The target is a transcobalamin-like C-terminal domain-containing protein from a Planctomycetaceae bacterium: MRSKHGHIASPNRPGPRPGFLSWSLLSIFLTTGLALTTTAKDDAASRPNEGVKMIIDYGDGVQKHFTALSWKKGMTCLDALNQAKTHPRGIRFSYRGKGARGFLTTIDGLKNEGQGKNWIYRVNGKLGDRSFAIQTLNQGDVTLWNFGQYK

The starting design is a 67-residue minibinder: NSEEEERELRRIVKEIVEYMKNSDMKELLIIHDFLDLEIEAEKDPDGEIEVIVRDENGEVVMSHRAQ

Predicted starting complex, target first:
């Protein structure tokens, strides 16, 4: 009934369905060997070591990156999320509780599932051992929020 | 900006991976005028595909890696 389509039909997929993909692919350029390496990114190192990086891993292979959040002494993971919320390409998030009892529940519409995937954070690869709302960050830290299963 | 636009971007990067999985295309570059984004995708010899989305300053704002 539903198993037939999509991946099989090379002719059925030569052009994506007009209504569906015309929006998504309006500006597609097919390039052979265009490598956008390096150049302006060296200047983008305009000393962001005064800042913090945050990565949101949605658990499906997609990551969202904030490469230059502003850092201040005393900044917490909650402060970083609040900056990310107001960023032009920001996130939405929700949490319960306050301070040491703060507990993140949702990022970008993905809500903790309990037995399934949940939001887990790490700072510089180390699993958080306290509430994100009181976990302070140092200049240059990289935080990761991962929608996954805790091992 | 709009949560809806960011959700659409996530969908687009996944769709790009699906297109590249089913083709001989090794590289793809998309310039998305109304969001000021540049989307680059590459398939390595092992068939792993990486999509990187950059803003107008060259900063990575989204990525997707899949086989």
């Amino acid at each position: 009934m539903r198993s037939k389509h999509g991946h099989i039909a090379s002719p059925n997929r030569p052009g994506p369905r007009p209504g569906f993909l015309s929006w998504s692919l309006l500006s597609i350029f097919l390039t052979t060997g265009l490598a956008l390496t390096t150049t302006a990114k060296d200047d983008a190192a305009s000393r962001p070591n005064e800042g913090v990086k945050m990565i949101i891993d949605y658990g499906d292979g997609v990551q969202k990156h904030f490469t230059a959040l502003s850092w201040k002494k005393g900044m917490t993971c909650l402060d970083a999320l609040n900056q990310a919320k107001t960023h032009p390409r920001g996130i939405r998030f929700s949490y319960r509780g306050k301070g040491a009892r703060g507990f993140l529940t949702t990022i970008d519409g993905l809500k903790n599932e309990g037995q399934g995937k949940n939001w887990i954070y790490r700072v510089n690869g180390k699993l958080g051992d306290r509430s994100f709302a009181i976990q302070t960050l140092n200049q240059g830290d990289v935080t990761l929020w991962n929608f996954g299963q805790y091992k | 900006n709009s949560e809806e636009e960011e959700r659409e971007l996530r969908r687009i990067v996944k769709e790009i991976v699906e297109y590249m999985k089913n083709s001989d295309m090794k590289e793809l570059l998309i310039i998305h005028d109304f969001l000021d984004l540049e989307i680059e995708a590459e398939k390595d010899p092992d068939g792993e595909i990486e999509v990187i989305v950059r803003d107008e300053n060259g900063e990575v704002v989204m990525s997707h890696r899949a086989q």

The site centers on a target strand running from Val62 to His65, with nearby loops that carry Tyr58, Asp60, Gly61, Thr67, Arg89 and Arg92. The binder lays its fourth strand alongside, pairing backbone to backbone, while its first helix reaches across to the loops. Every structure and binding outcome here comes from computation rather than experiment.

Each mutant makes one swap in the current lead, the best design up to that point, and is compared with it.

## Mutant 1: L29K

With L29K, predicted binding holds steady. Leu29, in the binder's first strand, only grazes target Ile28 and Phe29. The binder moves a little, and the lysine brushes target His5 instead. Such light contact probably leaves little to lose.

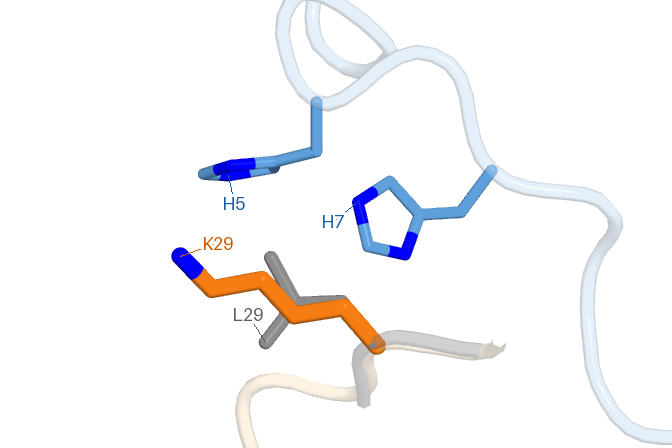
L29K near target His5 and His7, with the old side chain in gray, the new one in orange and target residues in blue. The close-ups each come from a single predicted structure, whose polar contacts are dashed; the text goes by what most predictions agree on, which may be fewer bonds.

## Mutant 2: E38L

Under E38L, predicted affinity falls sharply. Glu38, in the binder's second strand, has no lasting contact with the target, yet with leucine there the binder can no longer be placed reliably. The contacts don't explain the loss.

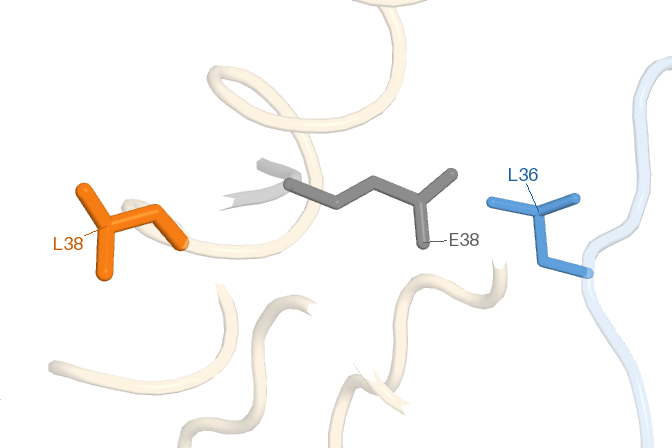
E38L laid onto the earlier design's pose, near target Leu36.

## Mutant 3: H64F

Predicted affinity for the H64F variant stays about the same. His64, in the binder's pairing strand, hydrogen-bonds to the backbone of target Gly61 and rests against Gly61 and Val62. Phenylalanine cannot make that bond and finds no stable partner. The binder also sits in a different orientation, so this says little about whether the original spot suits the ring.

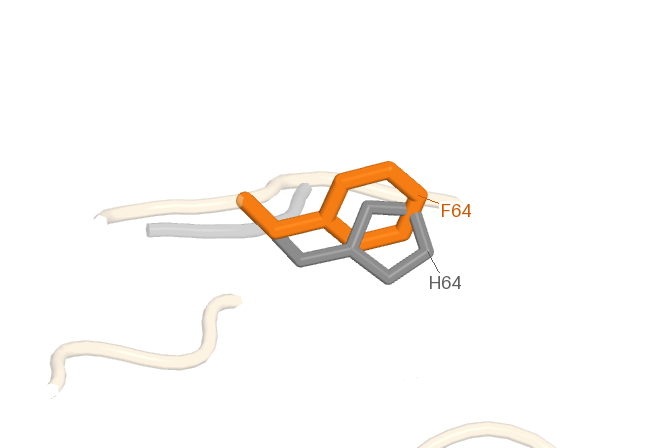
H64F, with no target residue close enough to draw.

## Mutant 4: E8D

E8D leaves modelled binding level. The swap shortens an acidic side chain in the binder's first helix while keeping its charge, and neither version engages the target.

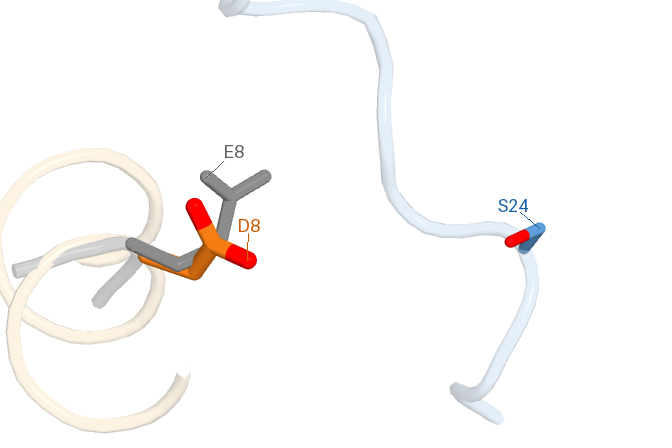
E8D near target Ser24.

## Mutant 5: E40D

Under E40D, expected affinity holds steady. This is the same trim in the binder's second strand, again with no persistent target contact before or after.

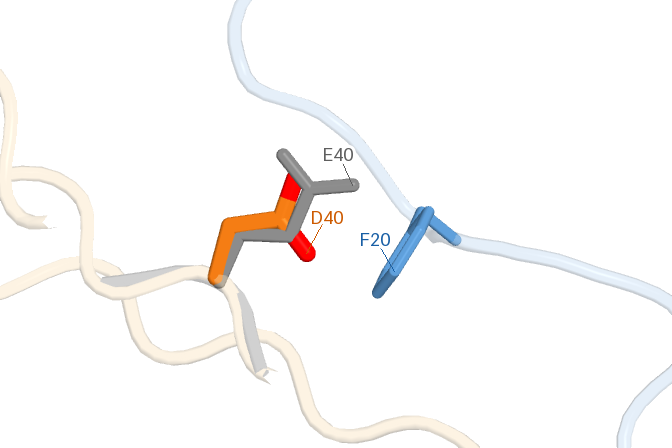
E40D near target Phe20.

## Mutant 6: L35E

Predicted affinity for L35E is essentially unchanged. Leu35, in a binder loop, just reaches target Arg89. The glutamate forms a salt bridge with that arginine and hydrogen-bonds to it through the backbone. The charges match, but exposed ion pairs often gain little over contact with water, which may be why nothing comes of it.

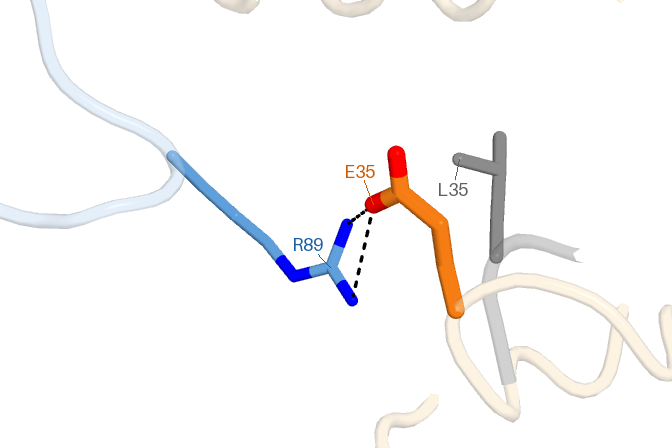
L35E beside target Arg89.

## Mutant 7: E27P

With E27P, binding drops steeply in the model. Glu27, in the loop before the binder's first strand, skims target Gly33 and Leu34. Proline loses those touches, and the binder adopts a different placement. Since the contacts were faint, a likelier cause is that proline restricts the backbone and distorts the loop.

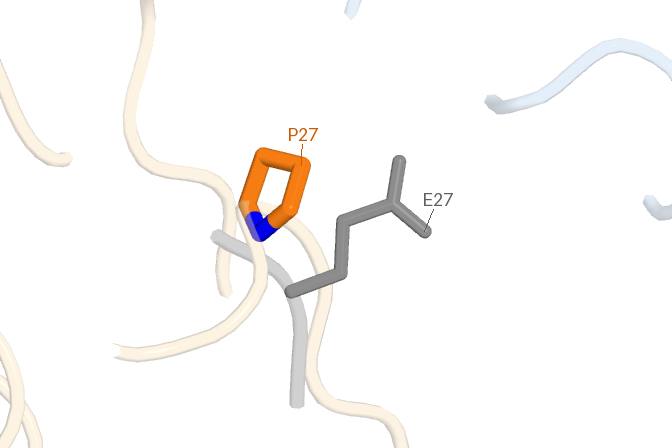
E27P, with no target residue near enough to show.

## Mutant 8: I31L

Under I31L, computed affinity stays level. The two side chains differ only in branching, and at this position in the binder's first strand neither holds on to the target.

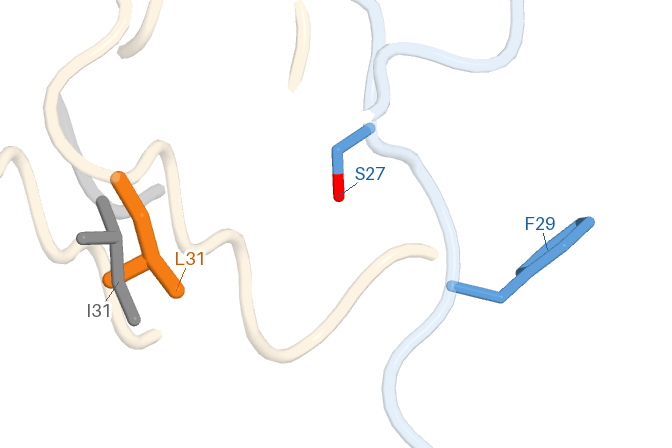
I31L near target Ser27 and Phe29.

## Mutant 9: R10H

Predicted affinity for the R10H variant goes up. Arg10, in the binder's first helix, leans on target Tyr58. With a small adjustment of the binder, histidine keeps that contact, also meets target Val62 and hydrogen-bonds to target Asp60.

A compact ring with polar nitrogens seems well suited to this mixed patch, offering a flat face to the nonpolar surface and a hydrogen bond to the acid. This mutant becomes the current lead.

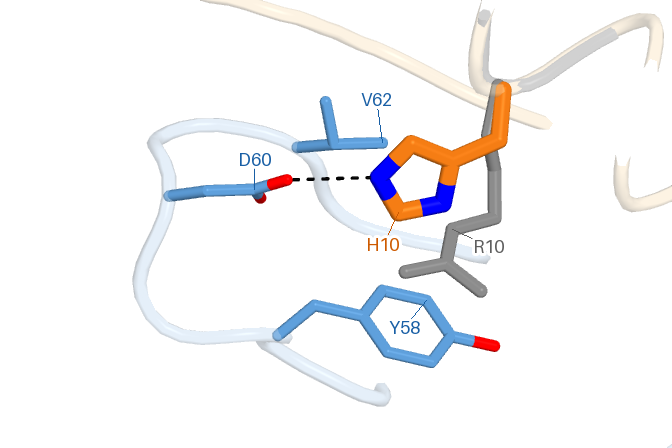
R10H among target Tyr58, Asp60 and Val62.

## Mutant 10: I30T

I30T, added to R10H, leaves predicted binding where it was. Ile30, in the binder's first strand, now only brushes target Ile8, and threonine has no regular partner. Binder Val13 also leaves target Val62, and binder Leu35 loses a backbone hydrogen bond to target Arg89. These contacts appear dispensable.

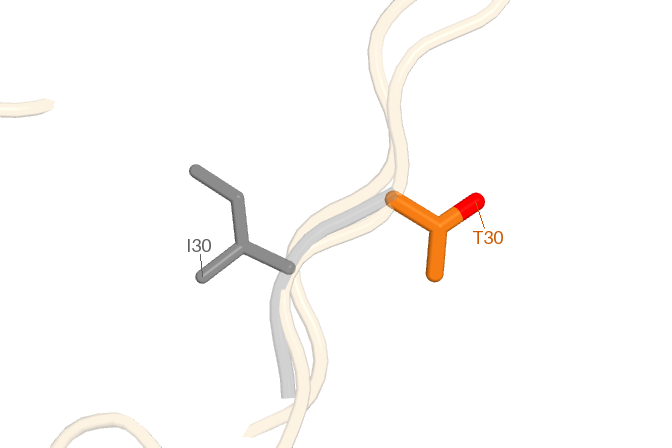
I30T, with no target residue close enough to draw.

## Mutant 11: E59D

Under E59D, modelled affinity holds steady. Glu59, in the loop leading into the binder's pairing strand, hydrogen-bonds to target Thr67. The shorter aspartate only just reaches the threonine, which suggests that this peripheral bond contributes little.

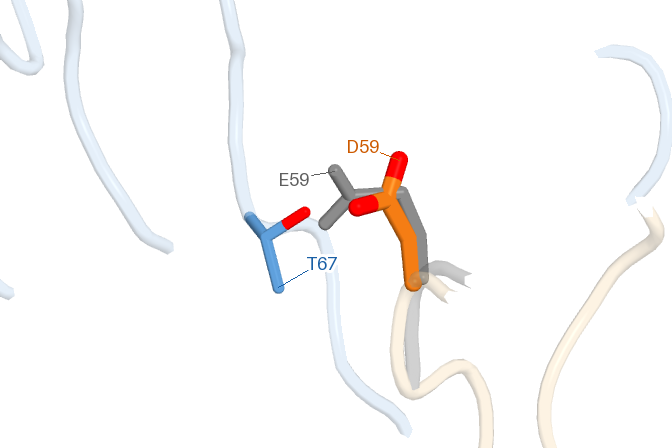
E59D beside target Thr67.

## Mutant 12: H64A

Predicted affinity for H64A rises. Alanine gives up the histidine's hydrogen bond and side-on contact with target Gly61 but still sits against target Val62. As the binder resettles, its Ile30 meets target Ile28 and its Val13 leaves target Val62.

Neither phenylalanine nor alanine can make the histidine's bond, and neither does harm, so the bond looks expendable. Only alanine helps, perhaps because a small side chain lets the paired strands settle more comfortably. The current lead is now R10H/H64A.

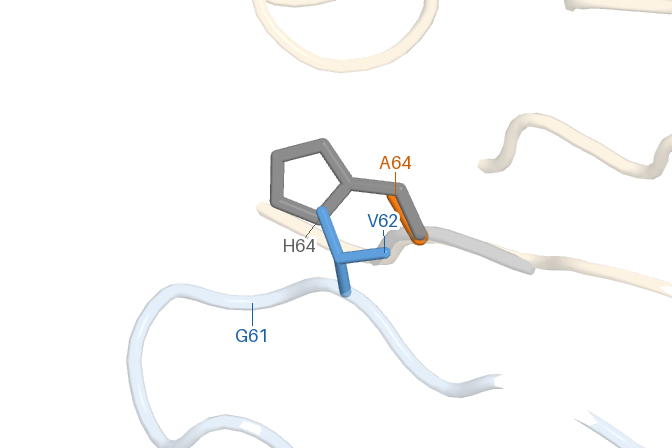
H64A beside target Gly61 and Val62.

## Mutant 13: L29S

With L29S, computed binding is much the same. In the current lead, binder Leu29 rests on target Ile8. Serine loses this contact, and binder Ile30 parts from target Ile28. Together with the earlier lysine, this suggests position 29 need not be hydrophobic.

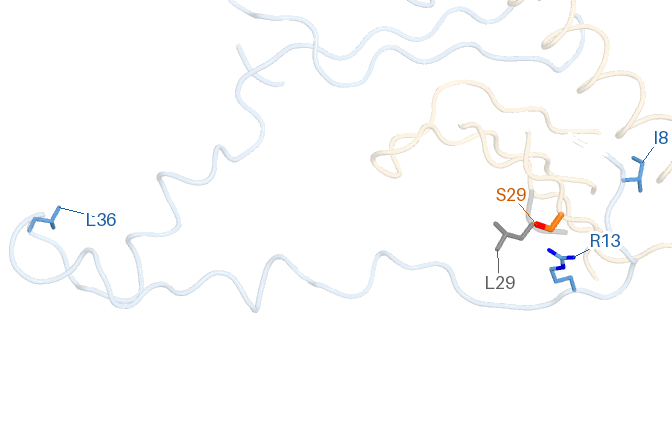
L29S near target Ile8, Arg13 and Leu36.

## Mutant 14: D36G

Under D36G, expected affinity hardly moves. Asp36, in a binder loop, only grazes target Arg89, and glycine has no side chain to reach it with. Binder Ile30 again slips off target Ile28, with no apparent cost.

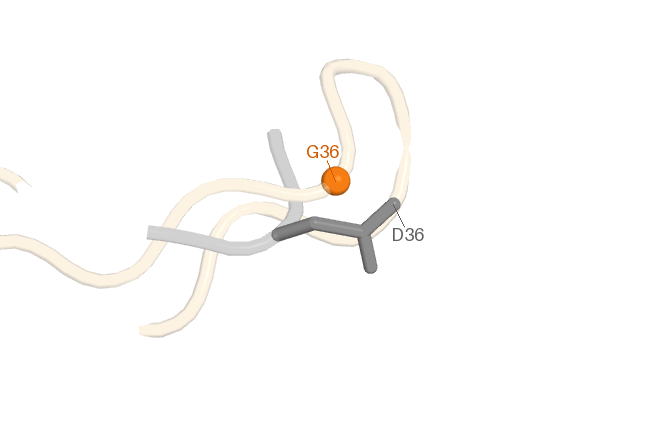
D36G, with no target residue near enough to show.

## Mutant 15: S63K

Predicted affinity for the S63K variant goes down. Ser63, in the binder's pairing strand, shares a backbone hydrogen bond with target Gln63 and also hydrogen-bonds to target His65. Lysine preserves the backbone pairing but merely lies against the histidine. A short hydroxyl side chain probably fits this spot better than a long, flexible, charged one.

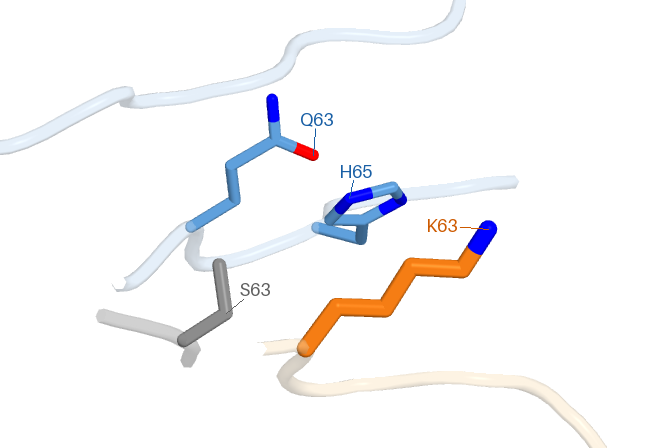
S63K across from target Gln63 and His65.

## Mutant 16: L28T

L28T makes no real difference to predicted binding. Neither leucine nor threonine, in the binder's first strand, keeps a target contact. The touch between binder Ile30 and target Ile28 disappears once more, further evidence that it matters little.

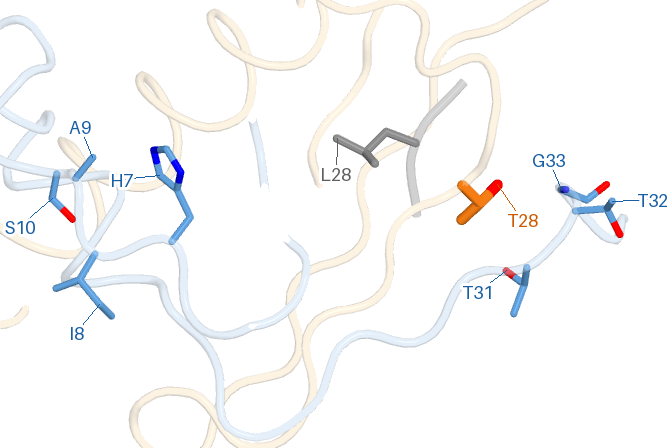
L28T near target His7 to Ser10 and Thr31 to Gly33.

## Mutant 17: H32L

Under H32L, predicted affinity goes up. His32, in the binder's first strand, has no stable partner, and leucine makes only glancing contact with target Leu26. The binder moves slightly, and its Asp36 forms a salt bridge with target Arg89. Meanwhile binder Val61 leaves that arginine and binder Ile30 leaves target Ile28.

The leucine's own contact seems too light to account for the gain, so the benefit may come from how the binder seats itself. The current lead becomes R10H/H32L/H64A.

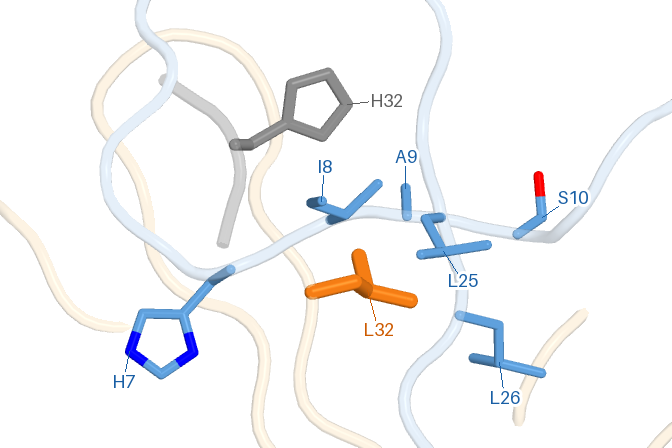
H32L near target Leu25, Leu26 and His7 to Ser10.

## Mutant 18: I30K

Predicted affinity for I30K drops sharply. Binder Ile30 has no consistent target contact in this lead, and lysine just skims target Ile28. Binder Asp36 loses its salt bridge to target Arg89, while binder Val61 returns to the arginine.

These changes don't fully explain so large a fall. Threonine was tolerated in an earlier lead, so this strand position may accept a compact, beta-branched side chain but not a long, charged one.

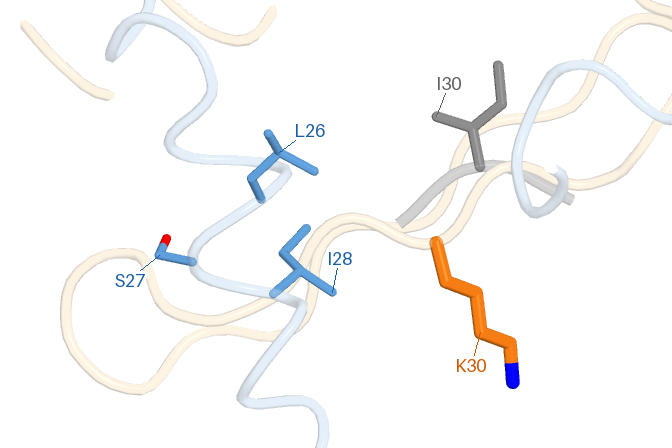
I30K near target Leu26, Ser27 and Ile28.

## Mutant 19: V61L

With V61L, binding weakens in the model. Both residues keep the pairing strand's backbone hydrogen bond to target His65. The losses come elsewhere: binder Ser2 no longer bonds to the backbone of target Pro88, and the salt bridge from binder Asp36 to target Arg89 breaks. The longer leucine may nudge the binder away from that loop.

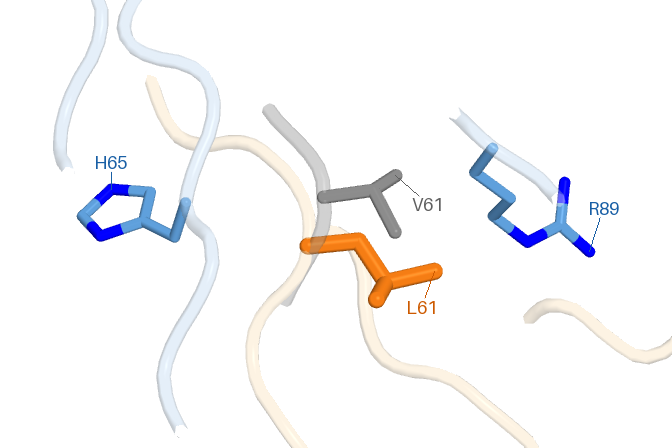
V61L near target His65 and Arg89.

## The resulting design

The best design overall carries R10H/H32L/H64A: NSEEEERELHRIVKEIVEYMKNSDMKELLIILDFLDLEIEAEKDPDGEIEVIVRDENGEVVMSARAQ

It is predicted to bind far better than the starting design, and its interface is modelled with confidence.

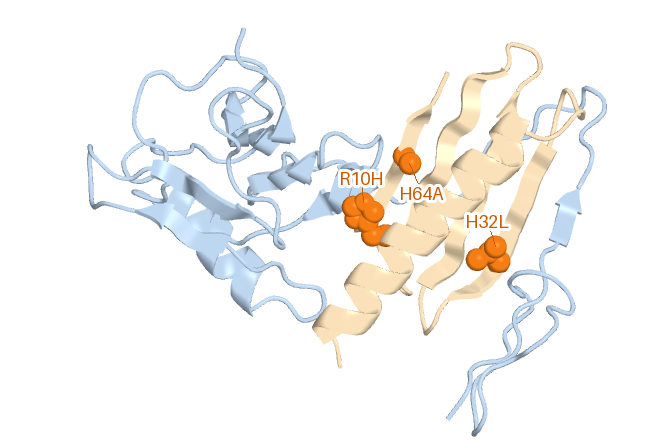
The final complex, with the target in pale blue, the binder in pale orange and the side chains that differ from the start as orange spheres.

## What this target wants

The predictions favor a binder that pairs a strand with the target's edge, with binder Val61, Ser63 and Arg65 making backbone hydrogen bonds to target His65, Gln63 and Gly61. Modest side chains do best along it: valine at 61, serine at 63 to bond with target His65, and alanine at 64, which joins binder Met62 against target Val62.

On the helix, they favor histidine at 10, spanning target Tyr58, Asp60 and Val62. Complementary charges surround it, with binder Lys14 paired to target Asp60, Glu6 to target Lys64 and Glu3 to target Arg92, though these were never swapped. Binder Leu37 and Asp36 attend to target Arg89, and leucine is preferred to histidine at binder position 32, possibly for indirect reasons.

Binder positions 28 and 29 tolerate polar residues, and an added salt bridge from 35 brings no predicted gain. The predictions argue against leucine at 61 or lysine at 63, and most strongly against proline at 27, lysine at 30 and leucine at 38, even though those three positions have little direct contact with the target.